Q: The target is a DUF1772-domain-containing protein from Botryosphaeriales: MDKVLPVIHLVQAAGSAYTLYFCFVSIKGLKQYEKQSEKAAEYSATAAEQLHKTRMTQGNALVTALTSLLTSSFLLYTAVRPGESSHPSSSPWLSIGLNAGNIANTLLTRSHVAGFWGSKAKVPFVEGYNEAISSTAQIIKSLERLAVGWSFSAAVTVVGMLMGR

The starting binder is an antibody Fv: VH: EVQLVESGGGLVQPGGSLRLSCAASEFTFSDYPMSWVRQAPGKGLEWVSVILESGKTYYADSVKGRFTISRDNSKNTLYLQMNSLRAEDTGVYYCARQDPAYLGYWGQGTLVTVSS VL: DIQMTQSPSSLSASVGDRVTITCQASQDIYKKLNWYQQKPGKAPKLLIFDATTLATGVPSRFSASGSGTDFTFTISSLQPEDIATYYCHQGFSDPWTFGQGTRLEIK

Co-folded model of the target and the binder:
Amino acid sequence: MDKVLPVIHLVQAAGSAYTLYFCFVSIKGLKQYEKQSEKAAEYSATAAEQLHKTRMTQGNALVTALTSLLTSSFLLYTAVRPGESSHPSSSPWLSIGLNAGNIANTLLTRSHVAGFWGSKAKVPFVEGYNEAISSTAQIIKSLERLAVGWSFSAAVTVVGMLMGR
Amino acid sequence: EVQLVESGGGLVQPGGSLRLSCAASEFTFSDYPMSWVRQAPGKGLEWVSVILESGKTYYADSVKGRFTISRDNSKNTLYLQMNSLRAEDTGVYYCARQDPAYLGYWGQGTLVTVSS
Amino acid sequence: DIQMTQSPSSLSASVGDRVTITCQASQDIYKKLNWYQQKPGKAPKLLIFDATTLATGVPSRFSASGSGTDFTFTISSLQPEDIATYYCHQGFSDPWTFGQGTRLEIK
């Protein structure tokens, strides 16, 4: 029991870093597409909306992955910190809150990204775009896995709380 | 505004060679793919070739092995080297700047006539 | 190769008329369909990209719709300066291909 949560949080941190990597790959791959699209966005509301959704989906994924990385790293640190008996009942409630928040955040972000990118097709002669589509598919998969990981972490935390009362 | 000016068209015999140039201005030339599109007299448009920002090239099957697209980013110039010309290559050749998945800006074209 | 079929091949209409041109792709190209206008003796000009989006500076009387294989281009009120040949173009697959063109004339 004492070693289960540290391992879970380590896996969550690694998965979060992996998701974050694909966020950067995706954003880099979209750089030329966005530069080439900005001219059209000046004069077309439809083009401006598509560019905005492109930026918002990738930005939200980046923020979600970073949040997951920071919170999993925090929970790992508190789980492995030696020589400190600072585990009051409020520590389990903070852990439950962070788990619940990350479950909601990863699921909502996954739905948001998939809703915009799920129908996007690769096209020829547009550098970086097809790589960005591929990396966004990995982001979607990774967010699903993180949601499962945070749900498992939450379940273990609740069981530990009930048994340790 | 984006400006594209083609030159180098003319009359050439079958089997001959010709090099087209396209001078670009009013945009960052190195940031964009550039394409050639041709139009036979009284006919529709036919895509010929593209060169990407990276220098990677693609060709229509009808010109593959005979035409070579190139660019010189220091001179803001796109080129099309046409070898082993055939009568069916006759037409107006346009250079165009590629924006994502479409051809946003076109030059006025240069006429190539391949005739005995 | 993806074949693009325009209909009709030519069209006569009066000033003020609503004009509709269709384009059919031989396979699903999603929304990767563009429309160009070519006036006599001039280079083509982009009017519409990604099936529905007006290019910079294009009058609002031009519009388009469609996805998949069937696409429609519309001029809501024909003007004398709209005399041209119109081409659809798929940007989905190598090689890029154009429709045969639709010649638009004033009655």

How does it sit on the target?

A: All structures and binding outcomes here are computed, not measured. HC and LC mark the binder's heavy and light chain residues, numbered sequentially along each chain, and unprefixed residues are the target's.

The interface centres on F125, a target loop residue surrounded by HC W47, HC V50, HC L52, HC Y58, LC D94 and LC W96. HC Q98 hydrogen bonds to its backbone, and HC S54 to nearby E127. On a target helix, HC D31 forms a salt bridge with K35, while HC P100 rests against Y33 and Q36.

Q: Take that as the template, the best design so far. HC L52 lies against F125 and E127, and HC Y105 grazes K39. How would binding shift with HC L52->R + HC Y105->F?

A: It is predicted to weaken, and the candidate cannot be placed reliably. Arginine may be a poor replacement for leucine beside the nonpolar ring of F125, but either substitution could be responsible.

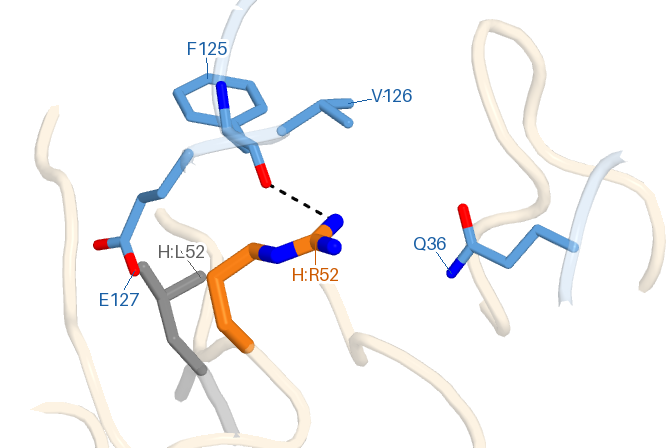
HC L52->R near Q36, F125, V126 and E127, with the old side chain gray, the new one orange and target residues blue. Dashes in these pictures mark polar contacts in a single prediction; only those that persist from model to model count as bonds in the text.

Q: HC E53 hydrogen bonds to Q36 and sits near E127, another negative charge. LC W96 contacts F125. After HC E53->K + LC W96->E, does the binder bind more or less avidly?

A: Less avidly, the prediction suggests, with no dependable picture of the contacts. Lysine ought to suit E127, so the likelier culprit is trading an aromatic partner of F125 for a charge that is costly to bury.

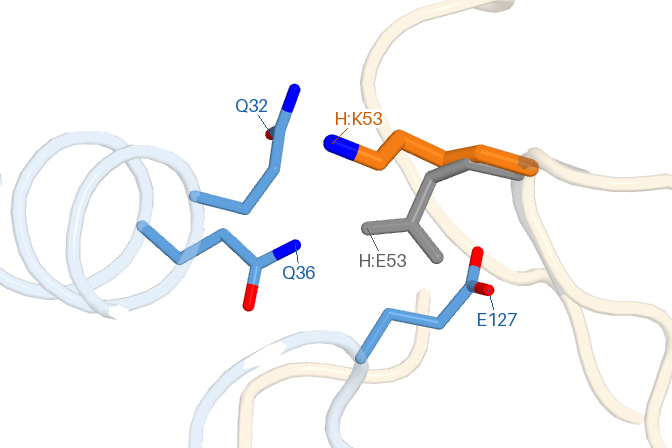
HC E53->K, overlaid on the template's pose, with Q32, Q36 and E127.

Q: Consider HC E53->Q alone, at that same spot by Q36 and E127. Does it raise, lower or preserve binding?

A: It raises predicted binding, and this candidate becomes the template. Glutamine only brushes Q32, Q36 and E127, giving up the hydrogen bond, while HC Q98 gains a backbone hydrogen bond with Q36. The benefit probably comes from ending the repulsion with E127 while keeping the side chain's size.

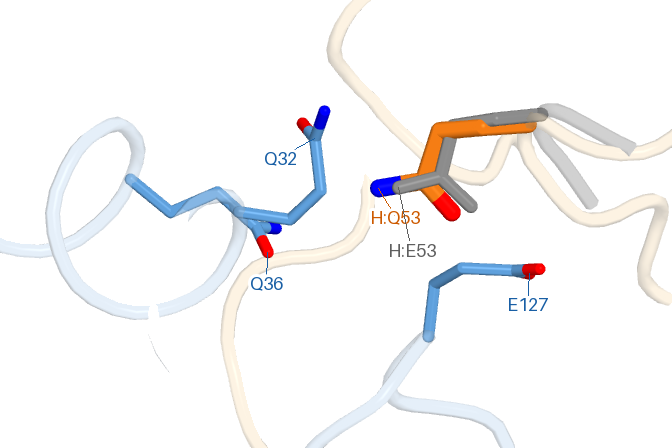
HC E53->Q with Q32, Q36 and E127.

Q: LC F92 skims the loop from A121 to P124. How would binding shift if the binder took on LC F92->W?

A: It would be expected to weaken. No clear binding arrangement emerges, so it is only a guess that the larger ring crowds the loop.

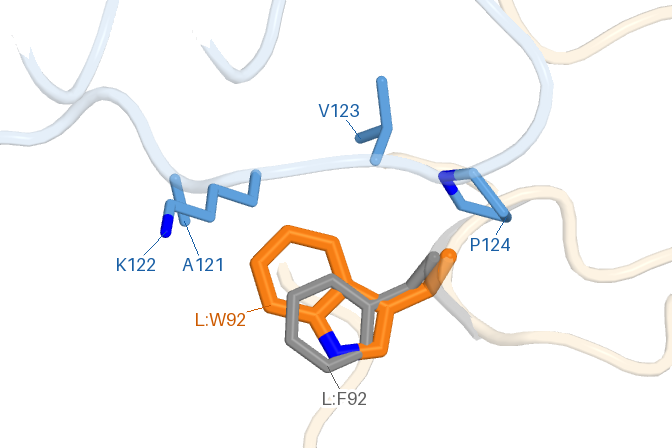
LC F92->W with A121, K122, V123 and P124.

Q: HC Y58 flanks F125, and LC Y30 rests on A121. After HC Y58->R + LC Y30->R, is binding more or less avid?

A: Apparently neither; computed binding is about the same, so the template stays. Both arginines keep the tyrosines' partners, and LC R30 adds a hydrogen bond to the S119 backbone. HC D31 gains packing against K35, but HC Q98 loses its bond with Q36. These changes may cancel out.

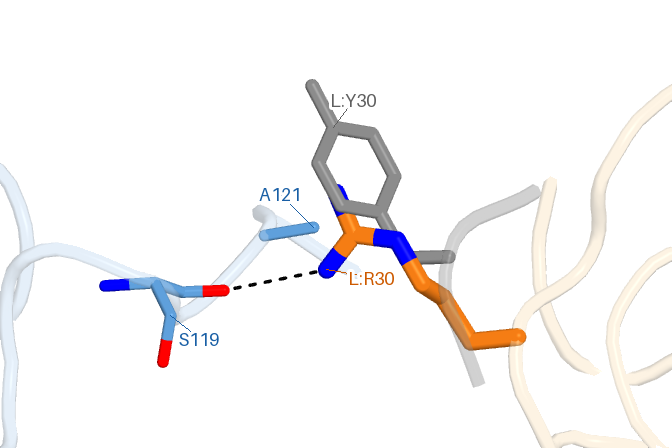
LC Y30->R with S119 and A121.

Q: HC V50 touches F125, while HC Q53 brushes Q32, Q36 and E127. Does HC V50->F + HC Q53->N raise, lower or preserve binding?

A: It lowers predicted binding sharply, leaving the binder's position uncertain. Phenylalanine plausibly takes up room that F125 needs, although the shorter amide at HC 53 may contribute.

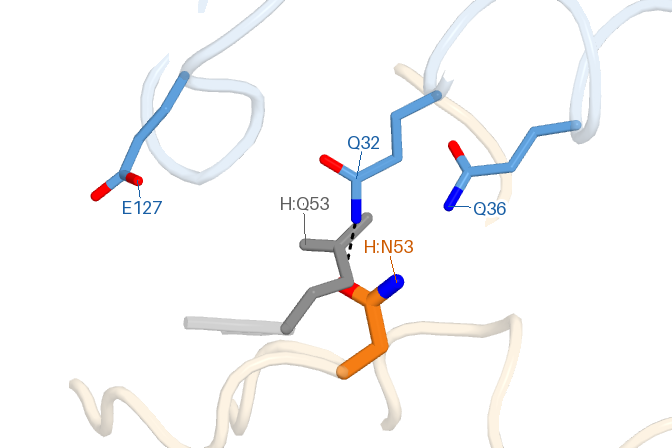
HC Q53->N with Q32, Q36 and E127.

Q: HC S54 hydrogen bonds to E127. How would binding shift with HC S54->H?

A: Modelled binding weakens, and the new contacts are unclear. A small hydroxyl probably meets the carboxylate of E127 at a distance and angle that the bulkier histidine cannot match.

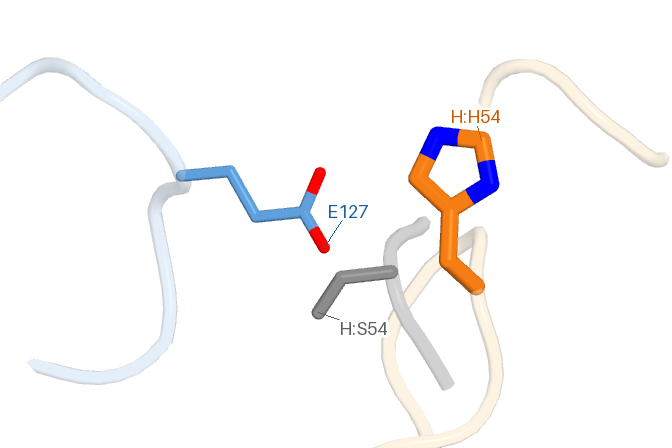
HC S54->H with E127.

Q: HC P33 lightly touches Q36 and F125, as LC G91 does V123 and P124. After HC P33->L + LC G91->N, does the binder hold on more or less avidly?

A: Neither, by prediction, and the template is kept. HC L33 settles against F125, while LC N91 remains a marginal contact. HC K56 gains a salt bridge with E127, HC P100 meets V126, and LC W96 meets P124. However, HC S54 loses its hydrogen bond to E127, and HC Q98 those with Q36 and F125, which may offset the gains.

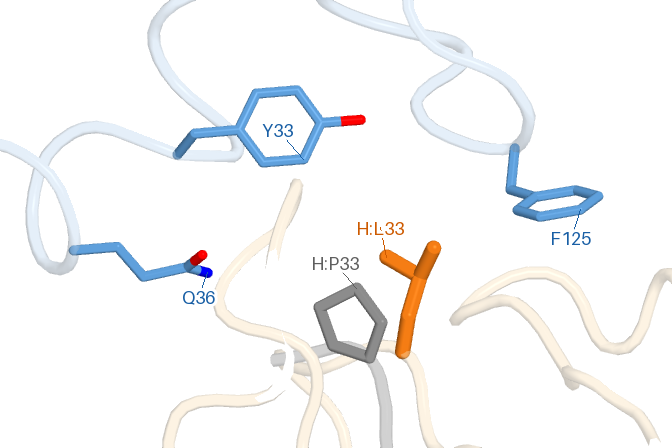
HC P33->L with Y33, Q36 and F125.

Q: HC P100 lies against Y33 and Q36, and LC K32 against V123. Consider HC P100->F + LC K32->Y. Does it raise, lower or preserve binding?

A: It raises computed binding, and both substitutions enter the template. HC F100 nestles among Y33, V123, V126 and Y129 and makes a backbone hydrogen bond with Q36, as HC Q98 loses its own. LC Y32 keeps the V123 contact and hydrogen bonds to the A121 backbone. Aromatic rings seem to suit this largely nonpolar patch between helix and loop, though the credit cannot be divided.

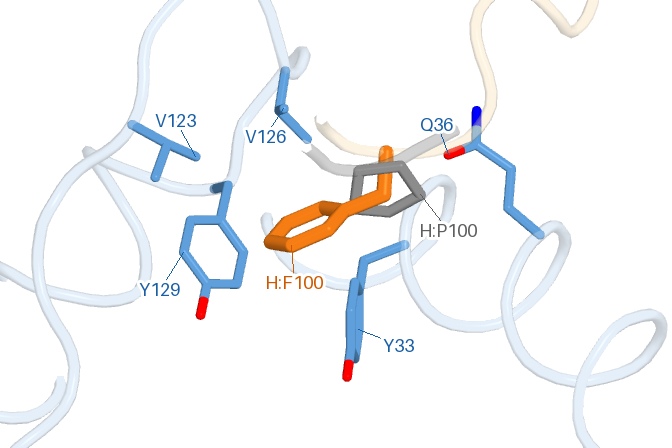
HC P100->F with Y33, Q36, V123, V126 and Y129.

Q: HC A101 just reaches V126. How would binding shift with HC A101->R?

A: It is predicted to stay about level, so the substitution is not kept. HC R101 leans on V123, HC Q53 meets Q32, and HC S54 adds a backbone hydrogen bond with E127. But HC F100 leaves V123, V126 and Y129 for Q36, so arginine may be competing with its neighbour for the same patch.

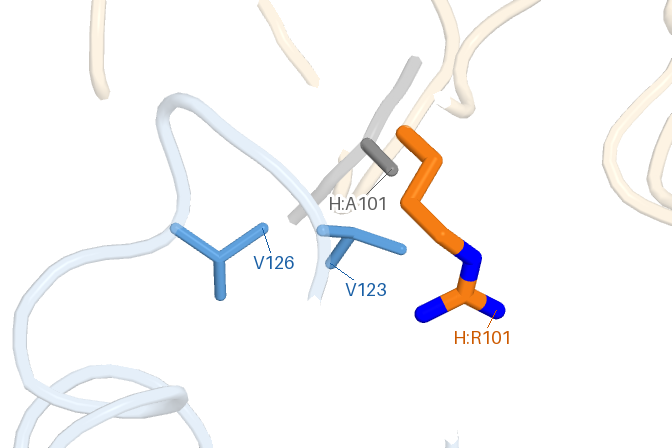
HC A101->R with V123 and V126.

Q: HC D99 makes glancing contact with Q36, and LC Y30 still rests on A121. After HC D99->Y + LC Y30->R, is binding more or less avid?

A: More avid, as modelled, and this is the new template. HC Y99 lies along Q36, S37 and A40 and hydrogen bonds to S37. LC R30 again touches A121 and bonds to the S119 backbone. HC S54 gains a backbone hydrogen bond with E127, while HC F100 loses its bond with Q36. Tyrosine, covering the helix with its ring and offering a hydroxyl, is a plausible driver, but neither substitution is isolated.

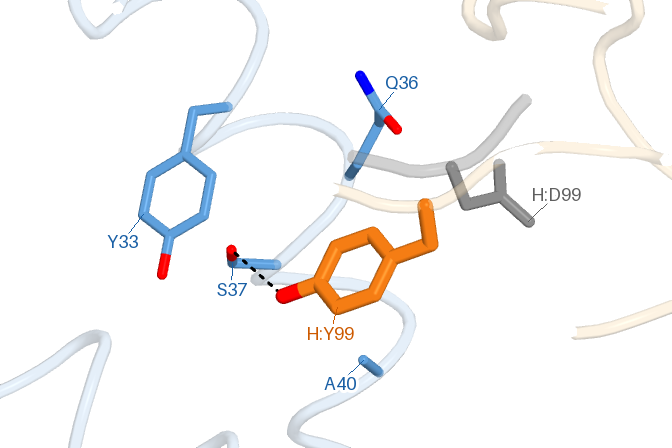
HC D99->Y with Y33, Q36, S37 and A40.

Q: LC W96 presses against F125. Does LC W96->Y raise, lower or preserve binding?

A: It roughly preserves predicted binding, and the template keeps tryptophan. Tyrosine still contacts F125, although HC Q98 loses its hydrogen bond to that residue's backbone. Another aromatic ring appears adequate in this setting.

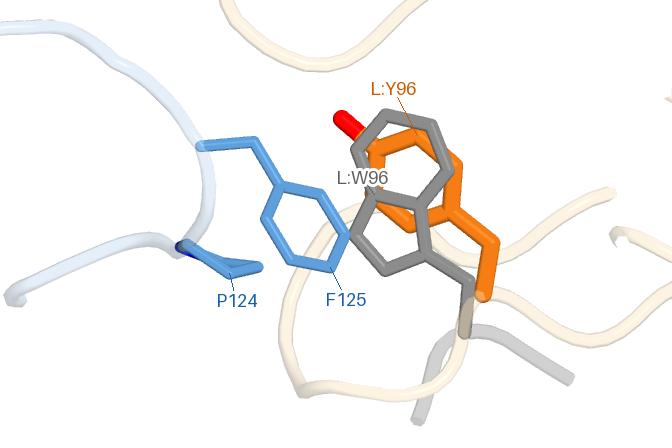
LC W96->Y with P124 and F125.

Q: HC L52 sits against F125 and E127. How would binding shift with HC L52->V?

A: It would be expected to weaken. Valine touches both residues, but the bond from HC Q98 to F125 disappears. The previous candidate loses that bond without penalty, so the contacts do not fully explain the drop. Leucine's longer reach may give a snugger fit.

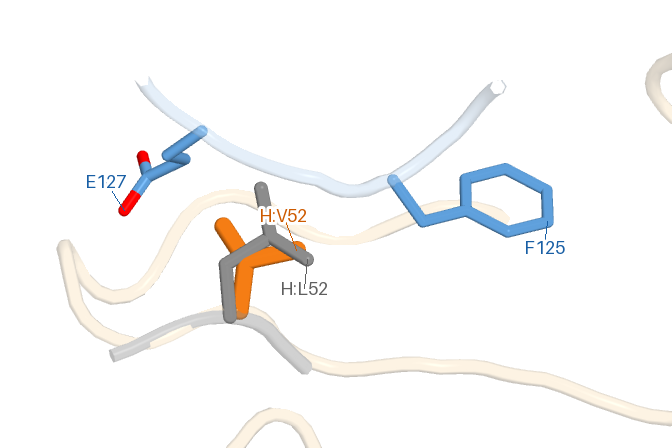
HC L52->V with F125 and E127.

Q: HC A101 now has no consistent target contact, and LC W96 remains against F125. After HC A101->R + LC W96->Y, does the binder bind more or less avidly?

A: Far less avidly, the prediction says, with no trustworthy placement. Each substitution is tolerated alone, though the arginine only on an earlier template. Perhaps disturbing HC F100 and the F125 pocket together is too much, or arginine fits poorly once HC Y99 is present.

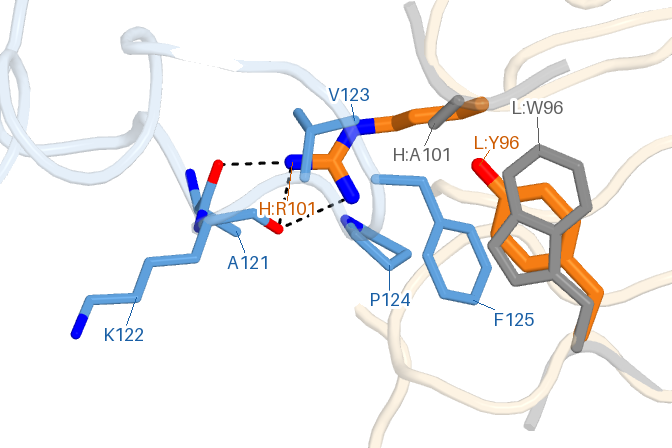
LC W96->Y + HC A101->R with A121, K122, V123, P124 and F125.

Q: HC Y58 borders F125, while HC Y99 covers Q36, S37 and A40 and bonds to S37. Consider HC Y58->R + HC Y99->D. Does it raise, lower or preserve binding?

A: It lowers computed binding. HC R58 still meets F125, but the restored aspartate has no lasting hold on the target. Since HC R58 also appears in an earlier pair that leaves predicted binding level, losing the tyrosine's helix contacts is the likelier cause.

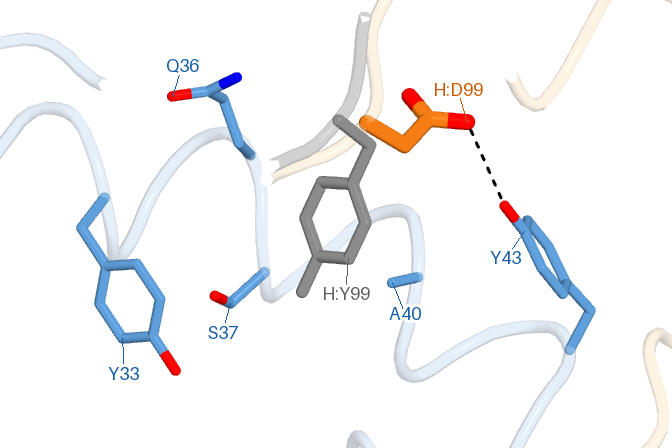
HC Y99->D with Y33, Q36, S37, A40 and Y43.

Q: HC L52 and HC Y58 both line the F125 pocket, and the leucine also reaches E127. How would binding shift with HC L52->V + HC Y58->R?

A: It is predicted to weaken. Both new side chains touch F125, but valine no longer rests against E127. Valine alone is already unfavorable, and arginine apparently does not make up for it.

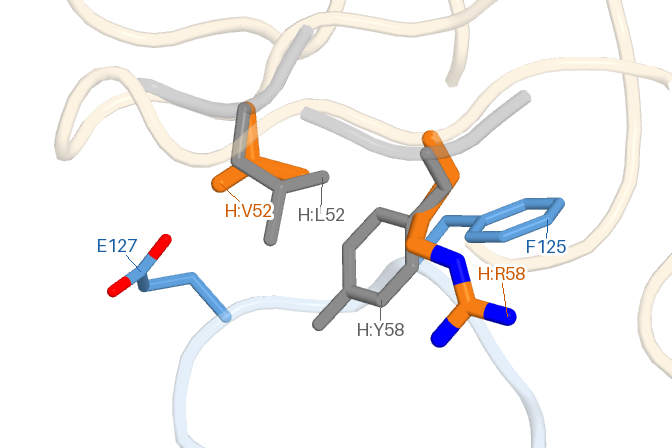
HC L52->V + HC Y58->R with F125 and E127.

Q: LC D94 also lies against F125. After LC D94->I, is binding more or less avid?

A: Much less avid, as modelled, and no reliable arrangement emerges to show why. Isoleucine looks like a natural partner for phenylalanine, but its branched bulk may crowd the pocket, or aspartate may help shape the binder's loop.

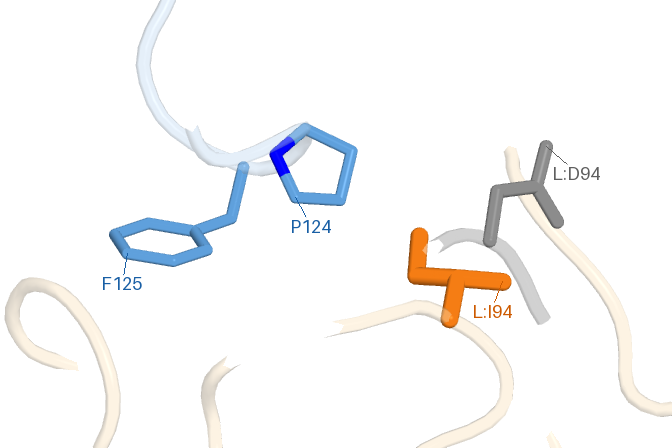
LC D94->I with P124 and F125.

Q: Which design comes out best overall?

A: The template carrying HC E53->Q + HC D99->Y + HC P100->F + LC Y30->R + LC K32->Y. It is predicted to bind far better than the start, with moderate confidence in the modelled interface. Its sequence is: VH: EVQLVESGGGLVQPGGSLRLSCAASEFTFSDYPMSWVRQAPGKGLEWVSVILQSGKTYYADSVKGRFTISRDNSKNTLYLQMNSLRAEDTGVYYCARQYFAYLGYWGQGTLVTVSS VL: DIQMTQSPSSLSASVGDRVTITCQASQDIRKYLNWYQQKPGKAPKLLIFDATTLATGVPSRFSASGSGTDFTFTISSLQPEDIATYYCHQGFSDPWTFGQGTRLEIK

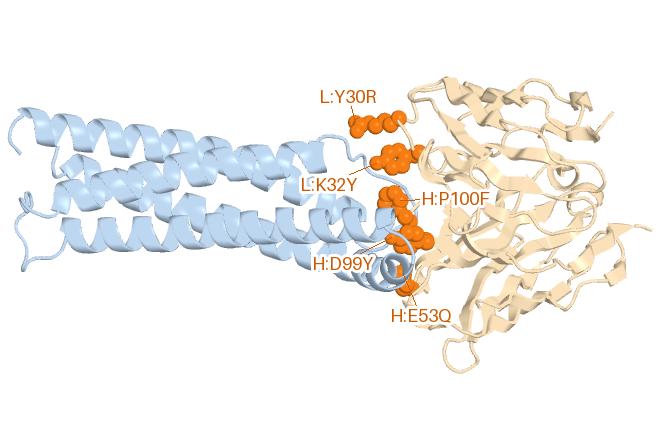
The whole final complex, with the target pale blue, the binder pale orange and side chains that differ from the start as orange spheres.

Q: What does this target want from a binder?

A: The predictions favor keeping the original pocket around F125: HC W47, HC V50, HC L52, HC Y58, LC D94 and an aromatic ring at LC 96, with HC Q98 bonding to the target backbone. Beside E127, they favor the small hydroxyl of HC S54, and neutral glutamine over glutamate at HC 53.

The room for improvement appears to lie around that core. The favored combination puts tyrosine at HC 99 along the helix, phenylalanine at HC 100 in the nonpolar patch, and hydrogen bond donors, LC R30 and LC Y32, against the loop backbone, while HC D31 keeps its salt bridge with K35.

The predictions argue against shortening HC L52, enlarging HC S54 or LC F92, and placing isoleucine at LC 94. Paired substitutions also cast suspicion on bulk at HC 50 and on charge at HC 52 or LC 96. Even substitutions tolerated separately, such as HC A101->R and LC W96->Y, can sharply lower predicted binding together.